The target was the Asp/Glu racemase from Acidipropionibacterium acidipropionici.

Target sequence: MRRPAHRIGVVVPYDMALDHELERWTPPQAALYTTRTAYEPLAVTMEMVQAVSESAMIEEASRSLRTVEPEVTVYGCTSGSFCRGLAAEPALARAVAEGSGGPALTTSGAILSALDALAAHRVVLVTPYTADITAAFSQFLGEGGIDVVATARMDLQERIFDTGSRELLELILTNDRPEARAVVVSCTNLPTYDLIPYVELIIGKPVISANQATMWRALQEVGLGLATEAPQRLAQVRAHVADRTVQRPADAAGPEIPPTVGADTSTAA

Starting nanobody, numbered sequentially: QVQLVESGGGLVQVGGSLRLSCVVSGSDISYSAIGWYRQAPGKRREMVADINALGDADYAGSVKGRFTISRDNAKKTSYLQMNNVKPEDTGVYYCRLGFFGPYWGQGTQVTVSS

The predicted pose of the binder on its target:
């Protein structure tokens, strides 16, 4: 019996219904190990968002993942990871790390990392949430240096995972703005895998979703990229692996100017 | 630790060309946008160009068509090619790792003379 080489922990709220969507973005070299926070059946309101994001509860749920020794663990909840603001986000990641015993990240942190990689400093924000939760995400993004130039919301308080692709597509297309560098589609319970390639083709700019960014960022920690069936702009941002296995002449970066005064890169050590 | 070092600045005549380089150490730049900014004496630092992790570039209106930003991830380097320079291009040029990140280079002076 073979285990995939990489193990990724996933901590989600009790109401998560899109575990299979996360698997679609996961290449065969990695496996997901999912745990849920305690069952507390509330409508999707700010009260529920705060309840599912309590650090002690997250730490406890994360502890159940210790047996599989995850190389990275994610708190897979957009609203839970943004609701207390950007300054509070690291404490949630630490709660996951304390429980799981390894490195951790959150969905909202992953969204910021994706927007940074794409230089997407102006965005349209599309959410399934009510006004107050949407405003909290807009504030979180603003604290991270993102200009939210327009918002659109569905005002849903339950069963977000039942949202149809047509409804979400129409909301994105109706609310996109030419000055936006990307569209952010919130919520780990909002299905986006199949939608993203088509919307990106139509609007000509990246669409960054919660589950997409979460998996993109988690896979980065283990040197892997997103599995995709059709092109997605974020999936094209991958580790620089081409030079690790081949000794050959370097390709010129500046076609007409030799690199005598220095060359540019930005990489992890 | 992440460090950025700009080079290639100097004196250039109006209408001339100059190429700036920014070398990054201590980080893999494959996941980051890179920006070039400039600051003239008595003015705020302003964006000149940025290039995202996919190679898509964006430019300030004042330099569009004259400047070209590029990147070489294997060499951890960004280039800013400055063509048809004007006196208003005079200033200290800085590179930044990450569109929102805290990492800046120390700057390189560009002086456009008539």

Every structure and outcome here was predicted by computation, not measured.

Trial 1 was A33S+F99W. In the nanobody's CDR1, A33 rested against target A119, while F99 in CDR3 touched target A119 and H121 and made a backbone hydrogen bond to D116. The variant came out level with the starting design, which remained the parent. S33 added hydrogen bonds to target D116, and W99 traded packing on A119 for D116 as the pose shifted. Gains and losses may have cancelled.

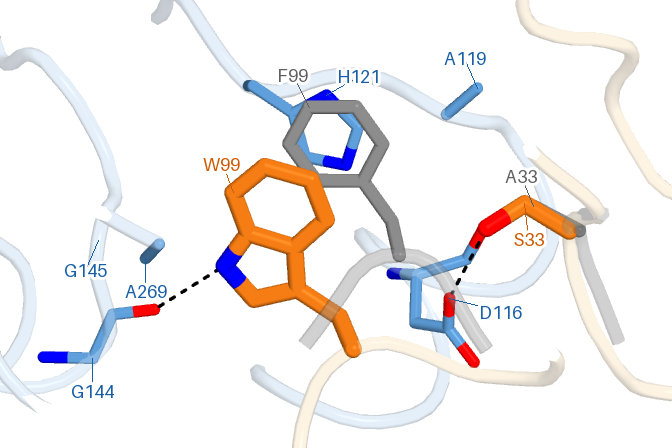
A33S+F99W near target D116, A119 and H121, with old side chains gray, new ones orange and target residues blue. In every panel, a dashed line is a polar contact in that particular model; the text counts only contacts that most of the models share.

Trial 2 tried Y31V+L54Q. Y31 in CDR1 lay against target W216, Q220 and V237 through A239, hydrogen-bonding to the A239 backbone. L54 in CDR2 touched target L118, R233, Q236 and V237. This pair fell far behind in the prediction and gave no reliable pose. A polar glutamine may have suited the greasy L118 and V237 poorly, but neither change was tested alone.

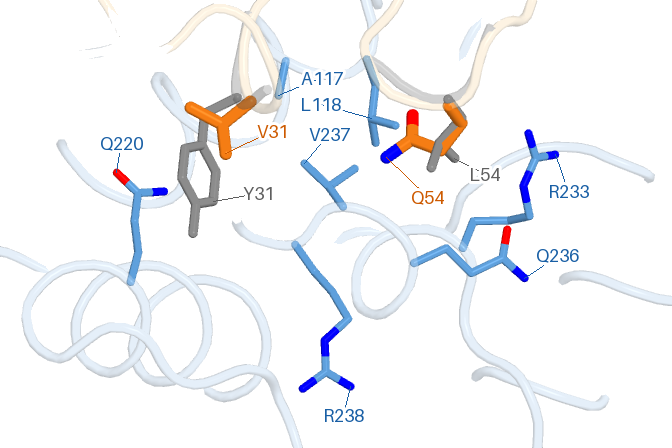
Y31V+L54Q with target L118, Q220, Q236 and V237.

Trial 3, Y31T+D56E, replaced the same tyrosine along with CDR2's D56, which formed a salt bridge with target R233. The variant came out ahead and became the parent. T31 kept target V237 through A239 but gave up W216, Q220 and the hydrogen bond, while E56 preserved the salt bridge. In the shifted pose, binder L54 lost target R233 and framework A74 lost target H240. These losses did not explain the gain, though a smaller residue at 31 or a longer acid at 56 may have let the loops settle better.

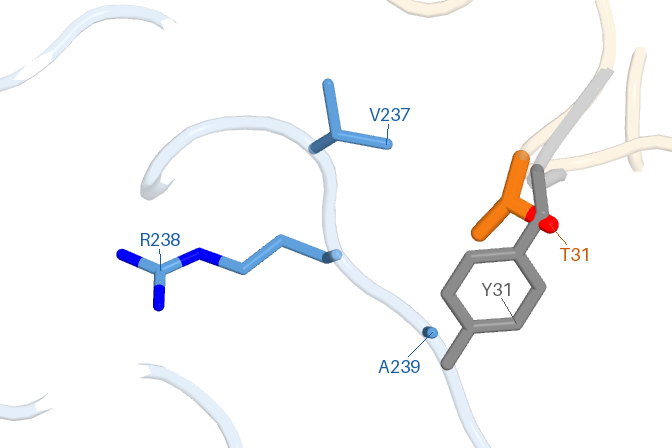
Y31T beside target V237, R238 and A239.

Trial 4 made the single CDR3 change G98K, at a glycine that only grazed target D116. The prediction was essentially unchanged, so the parent stayed. K98 lay against D116 without forming a salt bridge. The pose moved, bringing binder A33 onto D116 but costing binder F100 its packing against target D116 and I146, apparently an even trade.

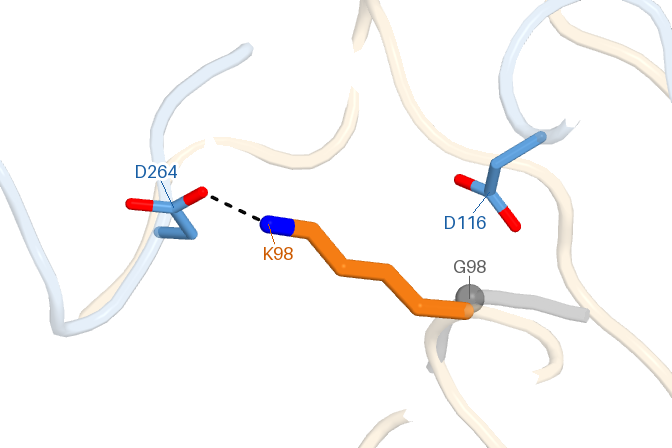
G98K with target D116 and D264.

In trial 5, L54P+R96L, the binder's leucine had been touching target L118, Q236 and V237, while R96 in CDR3 had just brushed target P258. The result landed far behind the parent, and the complex could not be modelled with confidence. Proline could have both distorted CDR2 and removed the leucine's packing, although R96L may have contributed.

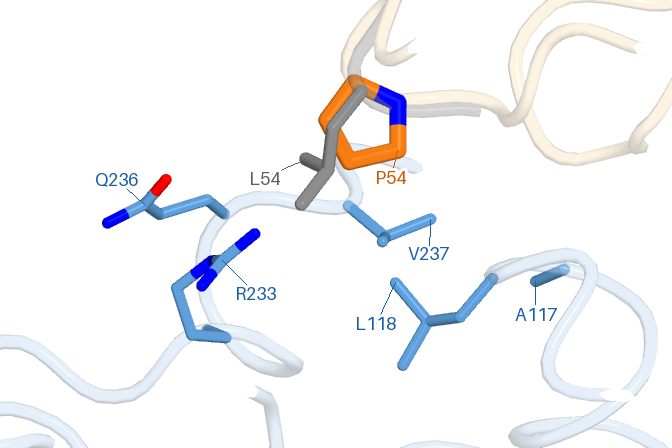
L54P among target L118, R233, Q236 and V237.

Trial 6 was T31I, replacing the threonine that sat against target V237, R238 and A239. It came out neither ahead nor behind, and T31 was retained. Isoleucine reached target W216 and let go of R238, with a shift that also added a backbone hydrogen bond between binder A33 and target D116. Extra hydrophobic surface at 31 seemed to bring no net benefit.

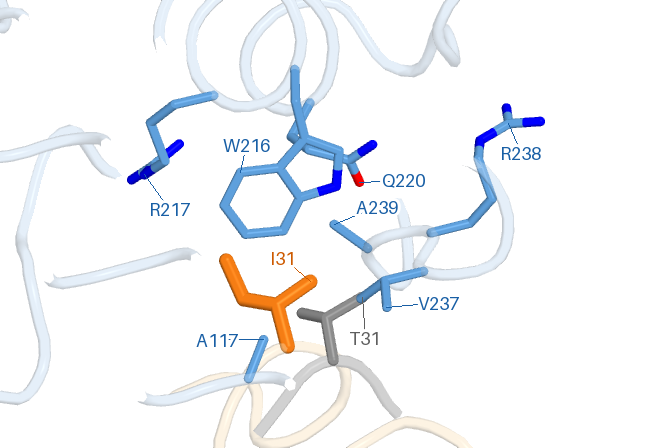
T31I with target W216, V237, R238 and A239.

Trial 7 combined N52Y+F100Y. N52 in CDR2 touched target L118 and hydrogen-bonded to its backbone. F100 in CDR3 contacted target D116, H121, G145 and I146, with a backbone hydrogen bond to D116. The prediction put this variant far behind, with no dependable placement on the target. Tyrosine was plausibly too large to reproduce the asparagine's close hydrogen bond, but the added hydroxyl at 100 could not be ruled out.

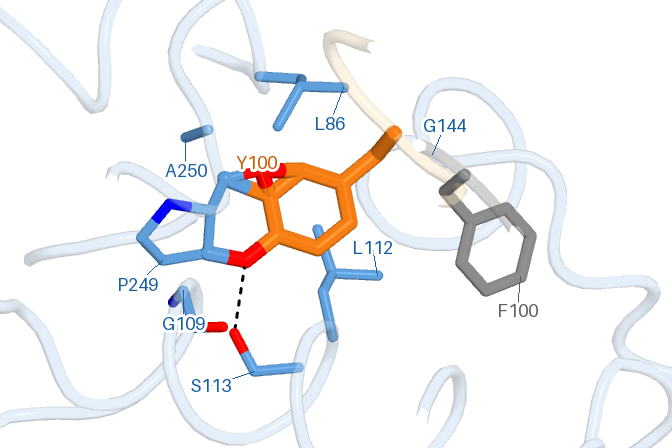
F100Y with target L86, L112, S113 and G144.

Trial 8 introduced S32R in CDR1, where serine had made only glancing contact with target A117. It came out ahead in the prediction and was carried forward, making the parent Y31T+S32R+D56E. R32 formed a salt bridge with target D116, and in the adjusted pose binder A33 made a backbone-to-backbone hydrogen bond with that same aspartate. The likely benefit was a new charge pair from a position that had contributed little.

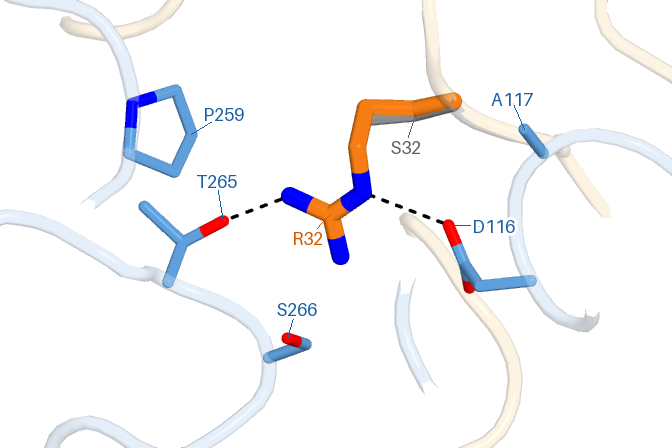
S32R near target D116 and A117.

Trial 9 tested N52K on its own. In the parent, the asparagine nestled against target L118 and A119, still hydrogen-bonded to the L118 backbone. Lysine left the design far behind, and no trustworthy pose emerged. Its long, charged chain probably could not replace a compact amide, and target R181 and R233 may have repelled it. This also made N52Y a stronger suspect in trial 7.

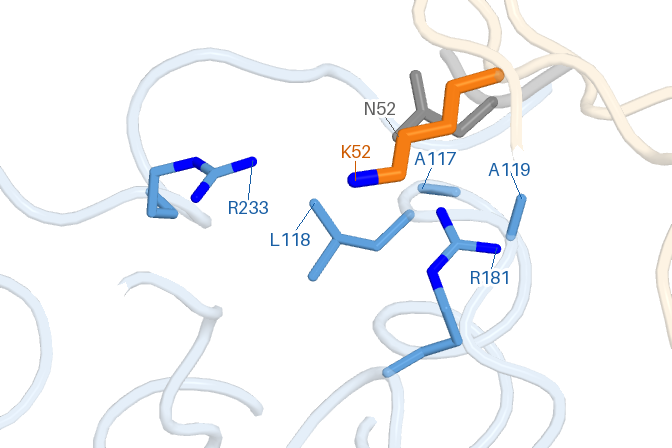
N52K with target L118, A119, R181 and R233.

Trial 10 was G98N+F99Y. Binder G98 scarcely reached target D116, whereas F99 lay across target L115, D116, A119, H121 and I146 and made a backbone hydrogen bond to D116. The pair came out behind the parent. N98 remained marginal, while Y99 moved to target L112, S113 and D116, losing the hydrogen bond and the other packing. The phenylalanine's site may have had no good place for a hydroxyl, or losing glycine may have reshaped the loop.

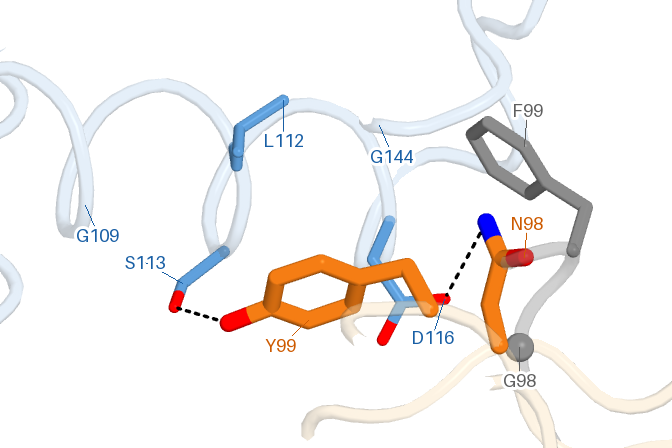
G98N+F99Y with target L112, S113 and D116.

Trial 11, R32L+A33P, changed two CDR1 neighbours. R32 held the salt bridge to target D116, and A33 bonded to the D116 backbone while touching target A119. This variant trailed far behind in the prediction and yielded no convincing complex. Leucine cannot form a salt bridge and proline has no backbone NH to donate, so either change could have undone the loop's hold on D116.

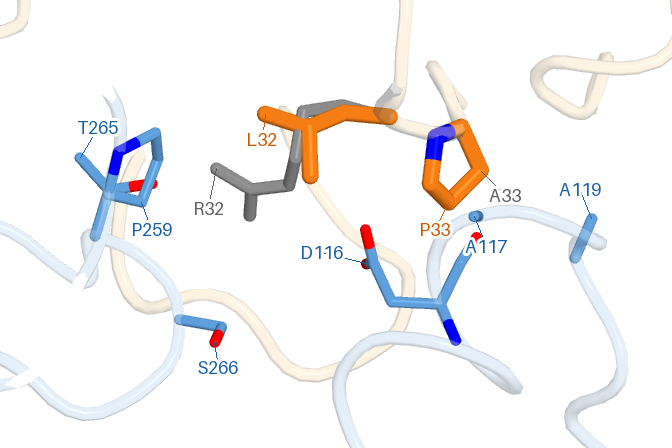
R32L+A33P near target D116, A117 and A119.

Trial 12 made F100L+Y103L in CDR3. In this parent F100 touched target L112, D116 and G144, and Y103 had no consistent target contact. The prediction was about even, and the parent was kept. L100 retained target G144 and picked up L86 in a shifted pose, while L103 stayed off the interface. Neither aromatic ring appeared essential.

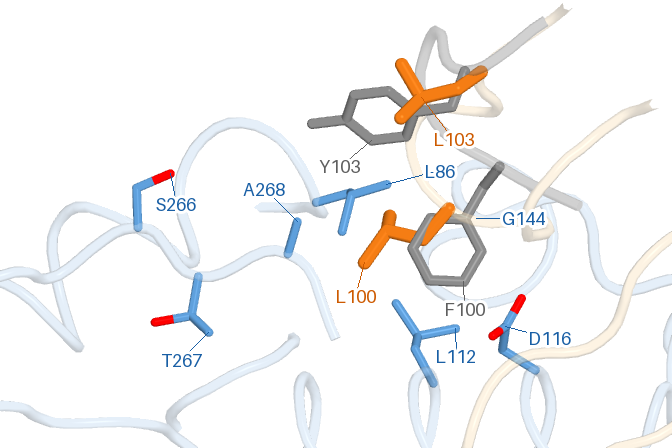
F100L+Y103L with target L86, L112, D116 and G144.

Trial 13 took F99W alone, replacing the ring that contacted target L115, D116, A119, H121 and I146. It finished level with the parent and was not adopted. The pose shifted, and W99 kept the backbone hydrogen bond to D116 but packed only against H121. Both interactions had also survived in trial 1 and vanished in trial 10, so they may have mattered more than the breadth of packing.

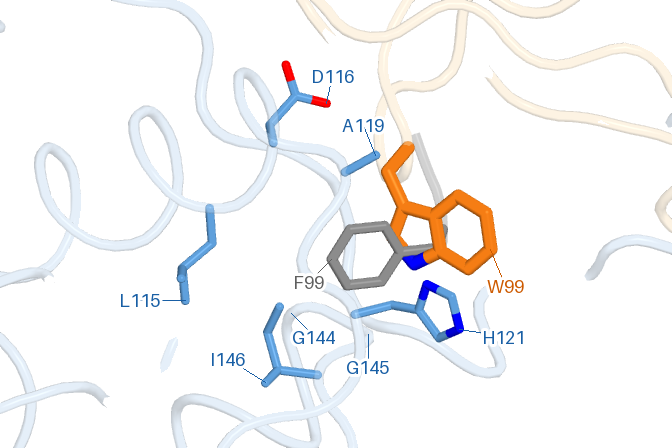
F99W among target L115, D116, A119, H121 and I146.

Trial 14 was A33L, at the alanine that touched target A119 and shared a backbone hydrogen bond with target D116. It came out behind in the prediction and was dropped. L33 packed against both residues, but the pose moved and the hydrogen bond disappeared. The larger side chain probably held the two backbones apart.

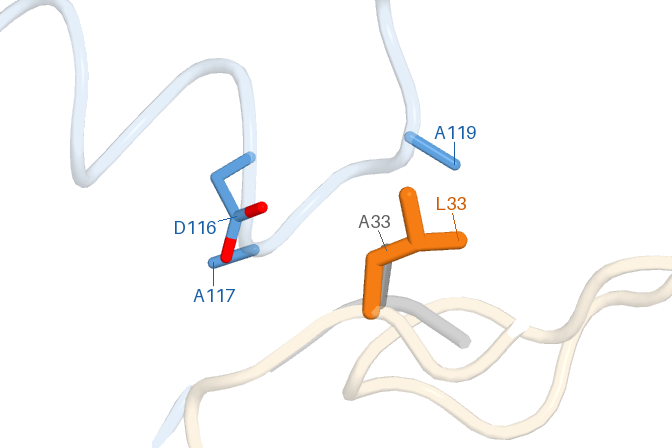
A33L beside target D116, A117 and A119.

The best design overall was the one from trial 8, Y31T+S32R+D56E, which came out ahead of the start and had a confidently predicted interface.

Final sequence: QVQLVESGGGLVQVGGSLRLSCVVSGSDISTRAIGWYRQAPGKRREMVADINALGEADYAGSVKGRFTISRDNAKKTSYLQMNNVKPEDTGVYYCRLGFFGPYWGQGTQVTVSS

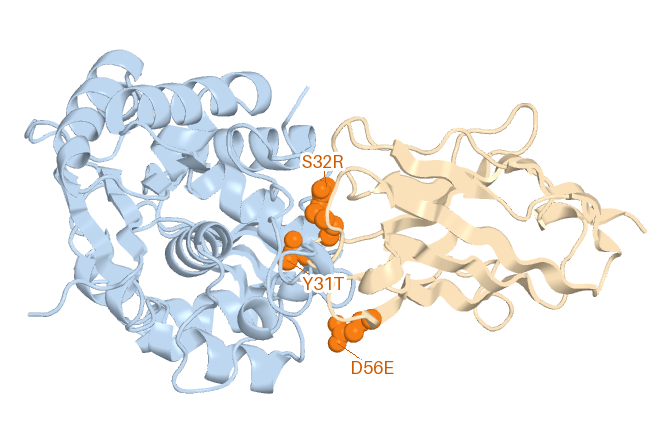
The whole final complex, with the target pale blue, the binder pale orange and the Y31T+S32R+D56E side chains as orange spheres.

The predictions favored a binder that fitted closely against the target backbone from D116 to A119, with hydrogen bonds from binder A33, A53 and N52. That meant a small residue at 33 and the compact asparagine at 52. Around this core they favored complementary charges: binder R32 against target D116, an acid at 56 against target R233, and binder D50 and D58, which were never varied, against target R181.

Hydrophobic packing came from binder L54 on target L118 and V237, and from binder F99 near target H121, where tryptophan was tolerated. Threonine and isoleucine served equally at binder position 31, and position 100 accepted leucine. The clearest changes to avoid were lysine at 52 and leucine at 33, each tested alone. Proline at 33 or 54, glutamine at 54, leucine at 32 and tyrosine at 52 or 99 also looked unfavorable, though each was seen only alongside another change.